Student: The target is the Serendipita indica protein described as related to kinesin light chain, or possibly one domain of it.

Target sequence: MNSLANTLHERGQLEEAEKIRREVLALRLEILGRQHLDTLSAMSSLACTLFDCGQLEEAEKMEQEVLALLLDILGRRHPASIRAMHNRAVTLYTRGQFEDVIQLVRPTMDLQDQILDKDHPDISDLEKLYIGAMSMQSRNCS

Starting nanobody: QVQLVESGGGLVQAGGSLRLSCAASGSISSSDDVGWYRQAPGKQRELVAAIFPYGRIYYADSVKGRFTLSRDNAKNTVYLQMNSLKPEDTAVYYCNVIKNGAYWGQGTQVTVSS

This is the structural model for those sequences.
């Protein structure tokens, strides 16, 4: 089911991908529980589909929950936490919430020297959103 | 250091099409964030379309199904195909690329007459 949902998502069949991803999430919640990493992965996948569907409010709510749980379980430096932070930052950015992007991302940018794999693509991607949000704040401040 | 030059804007009747191009003086890679923004008179600049990492493409609701963002990294060029244009699409359109800094073009005017 997960592989089928990925294929449908990539082909732009987002309503079908959403239905399958909701089913996968419901099953993983029942079998594995909310704090299991495979359950959180299913939540992230559904949130990405919701984002592409334009359901940005629901996507953001789900992304916020995933990030909060991953920060509690794995900490701010873990790659899964960084990926979840990037997902939420993209959604906030597309909603025009640039100050929220900056507040979300800045603590991780301040710790960049302490992240062992600072060449990791997710760190670079997060920095680009930070740079973009700062640029948009400068242009909208008139 | 990247310079961006937009082209392809102009005056078009409602229902028409335009293709905007954004030529970059430096390389654009698949890891760079690219996007198109627009600003109508008296309004704030808004995101129209963007490509984010991992195949995430955003379109504003007002342009979904009518606009298509694409990129040709070999030519260091980003495109915005605009179909079924409406007077509400009238604005200055800006190309944006984020690499080691935020780079913006000077904008190209699109005017859609009713």
């Amino acid at each position: 089911m997960n592989s089928l949902a990925n294929t449908l998502h990539e082909r732009g069949q987002l309503e079908e991908a959403e239905k399958i991803r909701r089913e996968v999430l419901a099953l993983r919640l029942e079998i594995l529980g909310r704090q299991h990493l495979d359950t959180l992965s299913a939540m992230s996948s559904l949130a990405c589909t919701l984002f592409d569907c334009g359901q940005l409010e629901e996507a953001e709510k789900m992304e916020q929950e995933v990030l909060a749980l991953l920060l509690d379980i794995l900490g701010r430096r873990h790659p899964a936490s960084i990926r979840a932070m990037h997902n939420r930052a993209v959604t906030l950015y597309t909603r025009g919430q640039f100050e929220d992007v900056i507040q979300l991302v800045r603590p991780t940018m301040d710790l960049q020297d302490q992240i062992l794999d600072k060449d990791h693509p997710d760190i670079s991607d997060l920095e680009k959103l930070y740079i973009g949000a700062m640029s948009m704040q400068s242009r909208n401040c008139s | 250091q990247v310079q961006l030059v937009e082209s392809g804007g102009g005056l078009v009747q409602a229902g028409g099409s335009l293709r905007l191009s954004c030529a970059a003086s430096g390389s654009i890679s698949s890891s760079d964030d690219v996007g198109w923004y627009r600003q109508a008179p008296g309004k704030q600049r808004e995101l129209v379309a963007a490509i984010f990492p991992y195949g995430r493409i955003y379109y504003a609701d007002s342009v979904k199904g009518r606009f298509t963002l694409s990129r040709d990294n070999a030519k260091n060029t980003v495109y915005l195909q605009m179909n079924s244009l409406k007077p509400e699409d009238t604005a200055v359109y800006y190309c944006n690329v984020i690499k080691n800094g935020a780079y913006w073009g000077q904008g190209t005017q699109v005017t859609v007459s009713s």

Tutor: All structures and outcomes here are computed predictions, with no measured binding behind them.

Student: Numbering each chain sequentially, the first mutant changes the nanobody's CDR2 loop: Y to F at position 54 and Y to N at position 58. What happens?

Tutor: Y54 hydrogen-bonds to target R83 and D122, while Y58 rests against target F51 and T94. Predicted binding is about the same, and the start remains the running best. Phenylalanine lacks the hydroxyl and asparagine the ring, but the mutant has no reliable pose, so this tie is weak evidence that either is dispensable.

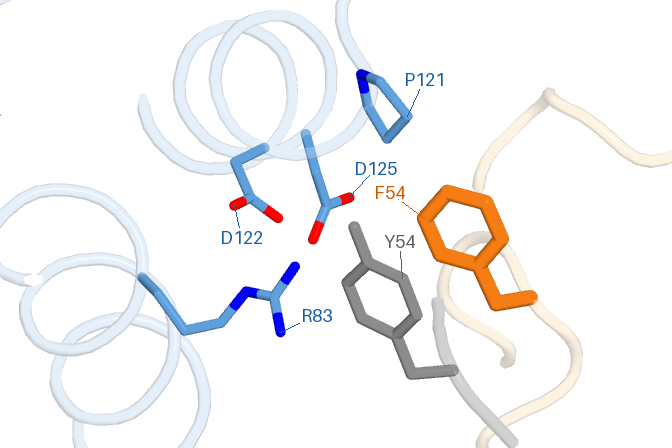
Y to F at position 54 near target R83 and D122, with old side chains gray, new ones orange and target residues blue. Only one of the repeated predictions is pictured each time, with dashes for its possible hydrogen bonds; the text goes by what most predictions agree on, which may be fewer bonds.

Student: What about P to G at position 53 with A to S at position 102?

Tutor: P53, in CDR2, lies against target H86 and D125; A102, in CDR3, grazes target I131 and S135. This mutant is predicted to bind worse. Its placement is uncertain. Glycine might loosen the loop, or serine might suit the spot beside I131 poorly.

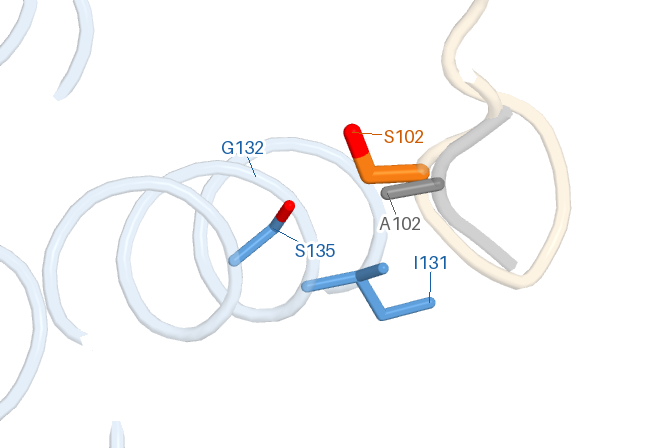
A to S at position 102, overlaid on the earlier pose, near target I131 and S135.

Student: And Y to F at position 58 with I to L at position 98?

Tutor: Y58 covers target F51 and T94, and I98 in CDR3 packs against target K128 and I131. Conservative as the pair looks, it is predicted to bind worse. With no dependable pose, I can only suggest that the lost hydroxyl or leucine's different branching disturbs the fit.

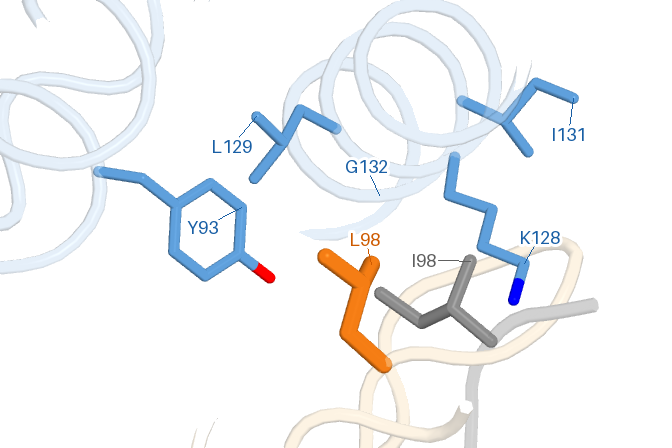
I to L at position 98, near target K128, I131 and G132.

Student: Next come D to Q at position 32 and K to S at position 99.

Tutor: D32, in CDR1, forms a salt bridge with target K128; K99, in CDR3, only brushes K128 and I131. The prediction is worse binding. The model cannot place this mutant firmly, but neutral glutamine cannot make a salt bridge, which makes position 32 the likelier cause.

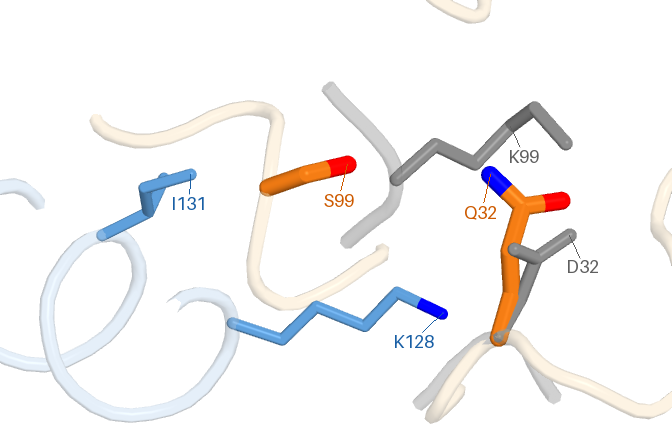
D to Q at position 32 and K to S at position 99, overlaid on the earlier pose, near target K128 and I131.

Student: How about N to D at position 100 and G to A at position 101?

Tutor: Both CDR3 residues make only glancing contact with target I131. The mutant is predicted to bind better and becomes the running best, carrying both substitutions forward. D100 and A101 still just graze I131, so contacts do not explain the gain. Alanine may restrain the loop, or the negative charge may suit nearby target K128.

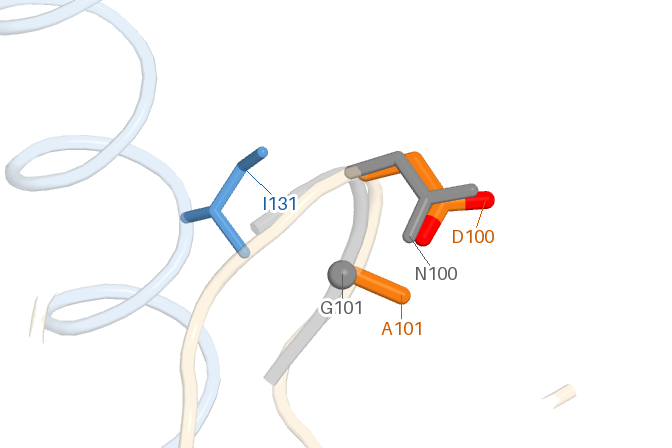
N to D at position 100 and G to A at position 101, beside target I131.

Student: On that background, what of Y to K at position 58 and K to Y at position 99?

Tutor: Y58 sits on target F51 and T94, while K99 hardly reaches target K128 and I131. This pair is predicted to bind far worse, and no clear pose emerges. A charge beside the greasy F51 may be costly, though tyrosine could also crowd CDR3.

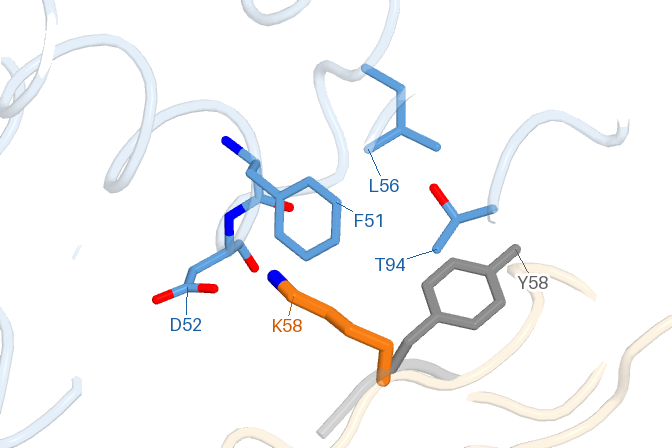
Y to K at position 58, overlaid on the earlier pose, near target F51, L56 and T94.

Student: Suppose we take P to S at position 53 and Y to K at position 54.

Tutor: P53 contacts target H86 and D125, and Y54 hydrogen-bonds to target R83 and D122. The mutant is predicted to bind worse. Its geometry is unresolved. Lysine could pair with D122, but might be repelled by R83 and offers no ring to lay against it.

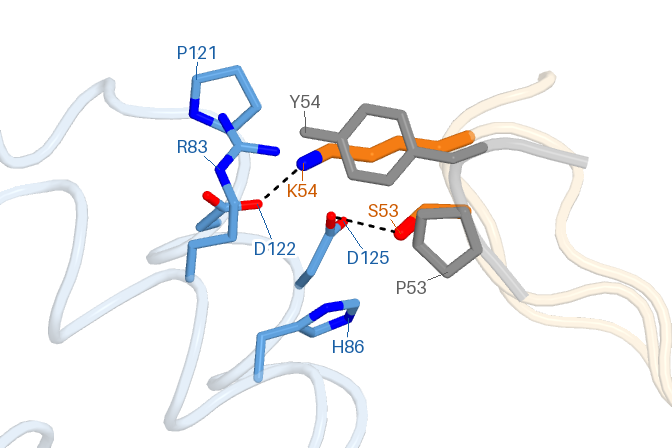
P to S at position 53 and Y to K at position 54, near target R83, H86, D122 and D125.

Student: What do R to L at position 56 and A to V at position 102 do?

Tutor: In the running best, CDR2's R56 packs against target V90; in the starting model it also reaches target E63 and N87. A102 skims target I131 and S135. Predicted binding is much worse, without a trustworthy pose. Leucine cannot offer arginine's charge or hydrogen bonds, and valine may be too bulky.

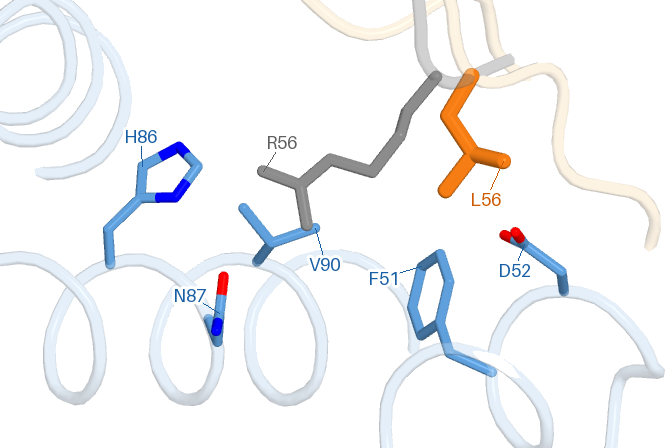
R to L at position 56, near target F51, N87 and V90.

Student: And P to S at position 53 together with A to S at position 102?

Tutor: The proline touches target H86 and D125, and the alanine lightly meets target I131 and S135. This one is predicted to bind far worse, with no settled placement. Every mutant replacing A102 has lost ground, so alanine may matter despite its slight contact, but it never changes alone.

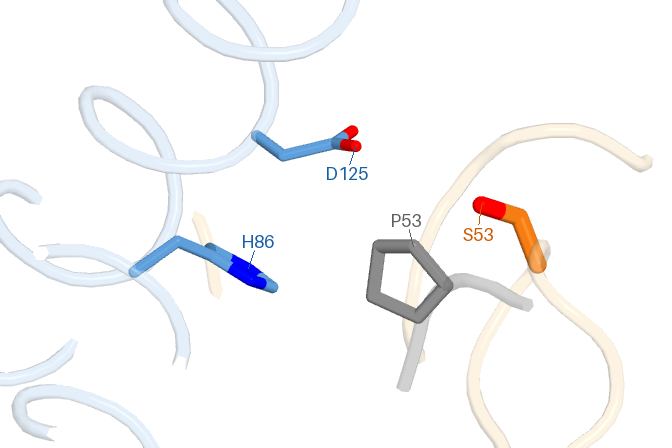
P to S at position 53, overlaid on the earlier pose, near target H86 and D125.

Student: Then K to Q at position 99 and A to E at position 101?

Tutor: K99 grazes target K128 and I131, and A101 grazes I131. The mutant is predicted to bind about as well, so the running best stays. Q99 and E101 keep the same faint contacts. These positions probably face mostly solvent, which would accommodate the change in charge.

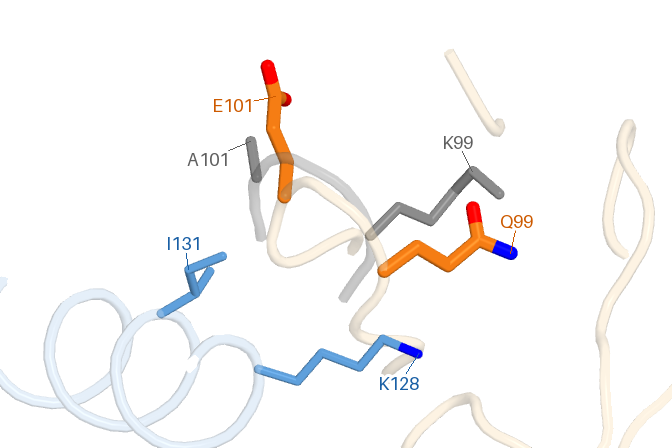
K to Q at position 99 and A to E at position 101, near target K128 and I131.

Student: What follows from D to F at position 33 and I to W at position 98?

Tutor: D33, in CDR1, is at the fringe of target K128 and L129. I98 now nestles against target K128, I131 and G132. The model predicts far worse binding and gives no firm pose. Both new rings border the same target helix, where there may be too little room.

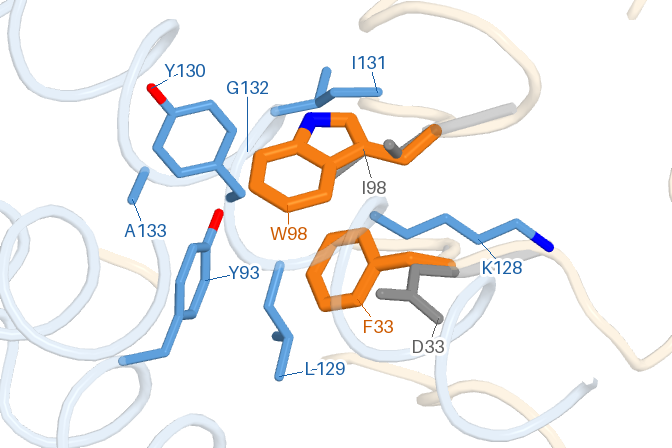
D to F at position 33 and I to W at position 98, overlaid on the earlier pose, near target K128, L129 and G132.

Student: What about I to G at position 98 with D to N at position 100?

Tutor: I98 fills the space by target K128, I131 and G132, while D100 scarcely touches I131. The pair is predicted to bind much worse. The pose is doubtful, but glycine would remove the hydrophobic packing, and N100 undoes part of the earlier favorable pair.

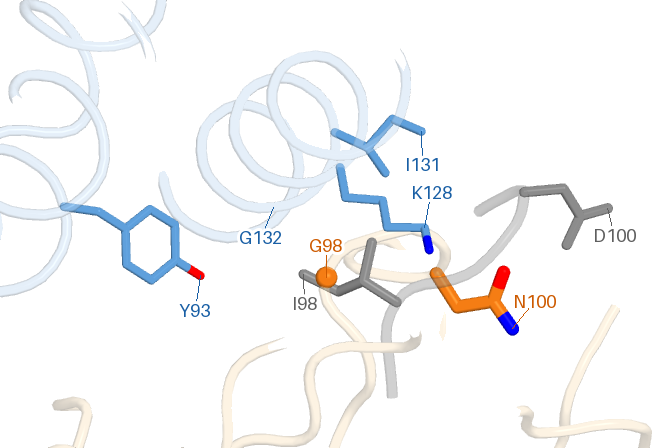
I to G at position 98 and D to N at position 100, overlaid on the earlier pose, near target K128, I131 and G132.

Student: And R to K at position 56 with Y to K at position 58?

Tutor: R56 leans on target V90, and Y58 on target F51 and T94. Binding is predicted to be far worse, with no reliable arrangement. Lysine keeps arginine's charge but not its flat, hydrogen-bonding head. Both mutants with K58 fare badly, consistent with that patch disfavoring a positive charge.

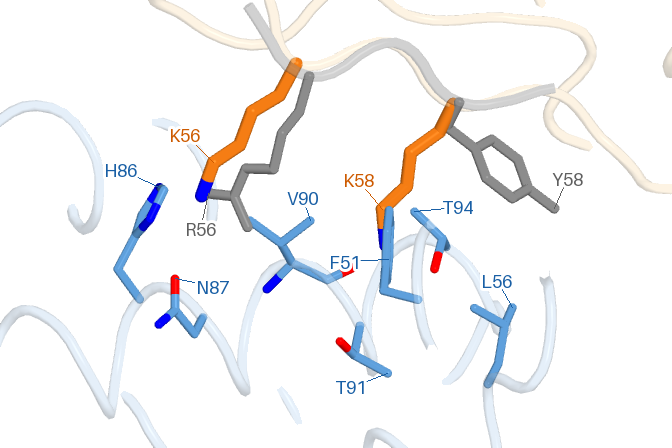
R to K at position 56 and Y to K at position 58, overlaid on the earlier pose, near target F51, V90 and T94.

Student: How do S to P at position 31 and D to N at position 100 fare?

Tutor: S31, in CDR1, hydrogen-bonds to target K128 through both backbone and side chain; D100 brushes target I131. This mutant is predicted to bind far worse and cannot be placed with confidence. Proline removes the hydroxyl and may bend the backbone away, though the return to N100 could contribute.

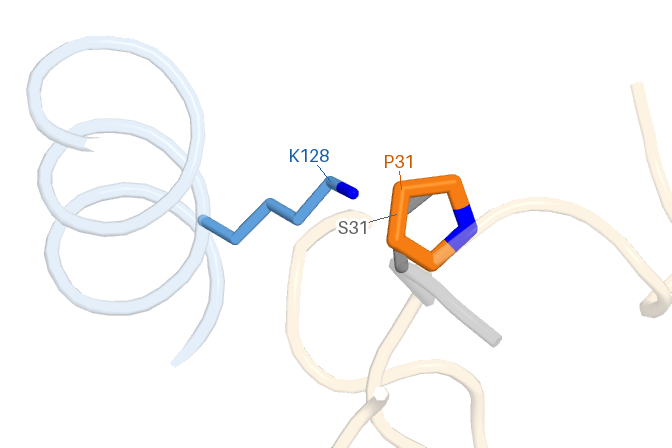
S to P at position 31, overlaid on the earlier pose, beside target K128.

Student: What about D to P at position 33 with P to S at position 53?

Tutor: D33 makes slight contact with target K128 and L129, and P53 lies against target H86 and D125. The mutant is predicted to bind far better, and both substitutions enter the running best.

P33 packs against target K128, and S53 hydrogen-bonds to target D125. CDR2 also gains contacts: F52 with target F51, Y54 with target H86, and I57's backbone with target D52. Lost are S31's backbone bond to target K128, Y37's bond to target Y93 and F52's packing on target T94. Proline may steady CDR1 while serine supplies a partner for the aspartate. Since S53 also appears in poorer mutants, its value may depend on the accompanying substitution.

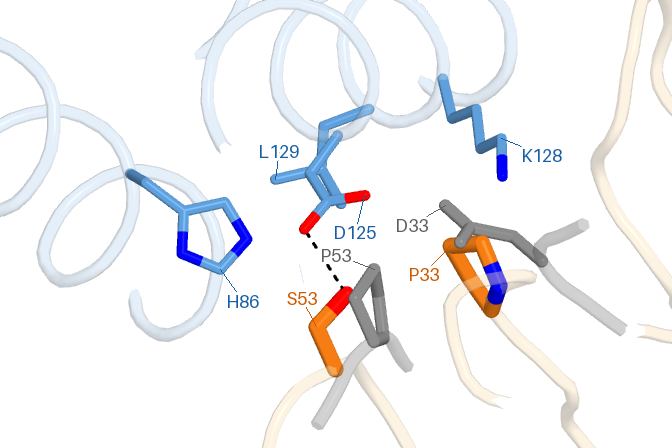
D to P at position 33 and P to S at position 53, near target H86, D125, K128 and L129.

Student: From there, what of N to D at position 96 and I to R at position 98?

Tutor: N96, in CDR3, just reaches target Y93, and I98 packs against target K128, I131 and G132. The prediction is much worse binding, with an uncertain pose. Arginine would put positive charge beside K128, and aspartate might be partly buried without a partner.

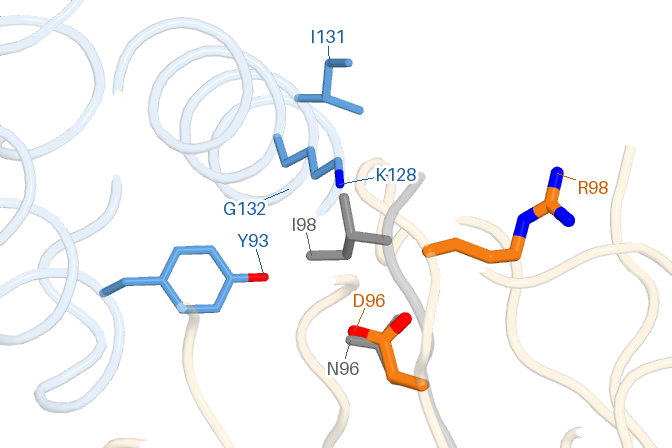
N to D at position 96 and I to R at position 98, overlaid on the earlier pose, near target Y93, K128 and I131.

Student: And S to N at position 31 with Y to I at position 58?

Tutor: S31 hydrogen-bonds to target K128, and Y58 now spans target F51, L56 and T94. This mutant is predicted to bind worse. N31 merely grazes K128, and I58 no longer reaches L56. Framework residues gain contacts with target Y93 and M136, but the nanobody's F52 leaves target F51 and V90, and Y54 loses its bond to target R83. The weakened CDR1 and CDR2 contacts probably outweigh those gains.

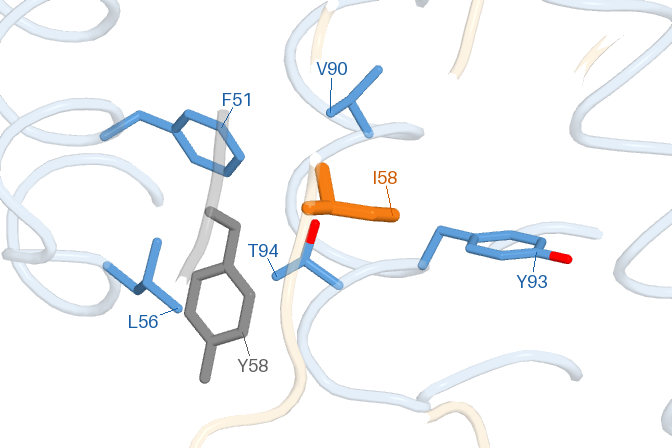
Y to I at position 58, near target F51, L56 and T94.

Student: Which design is best overall?

Tutor: The one with D to P at position 33, P to S at position 53, N to D at position 100 and G to A at position 101. It is predicted to bind far better than the start, with a confidently modelled interface.

Its sequence: QVQLVESGGGLVQAGGSLRLSCAASGSISSSDPVGWYRQAPGKQRELVAAIFSYGRIYYADSVKGRFTLSRDNAKNTVYLQMNSLKPEDTAVYYCNVIKDAAYWGQGTQVTVSS

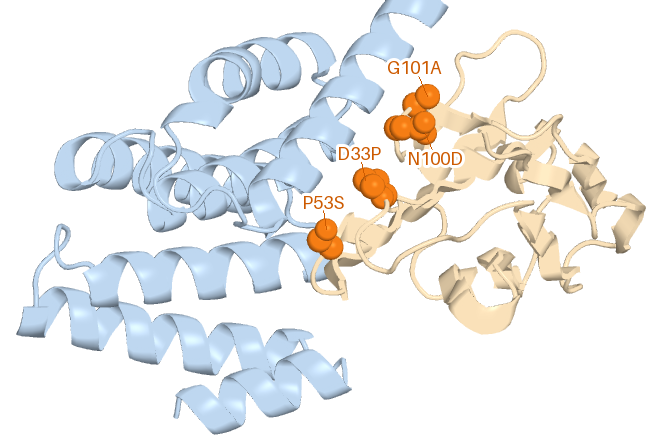
The final complex, with the target pale blue, the nanobody pale orange and side chains differing from the start as orange spheres.

Student: So what does this target want from a binder?

Tutor: The predictions favor surrounding target K128 with a small hydrogen-bonding S31, an acidic D32, a compact P33 and a hydrophobic I98. In CDR2 they favor aromatic F52 against target F51, V90, Y93 and L129, with Y58 covering target F51, L56 and T94. Polar partners complete that loop: S53, alongside P33, for target D125; Y54 for target R83 and D122; and R56 for target E63, N87 and T91. Framework Y37 and W104, never varied, pack against target M136.

The predictions favor keeping D100 and A102, while positions 99 and 101 accept glutamine and glutamate together. Because substitutions come in pairs, the cautions are inferences: avoid lysine at 58, losing the charge at 32, replacing S31 or R56, and putting anything bulky, tiny or positively charged at 98.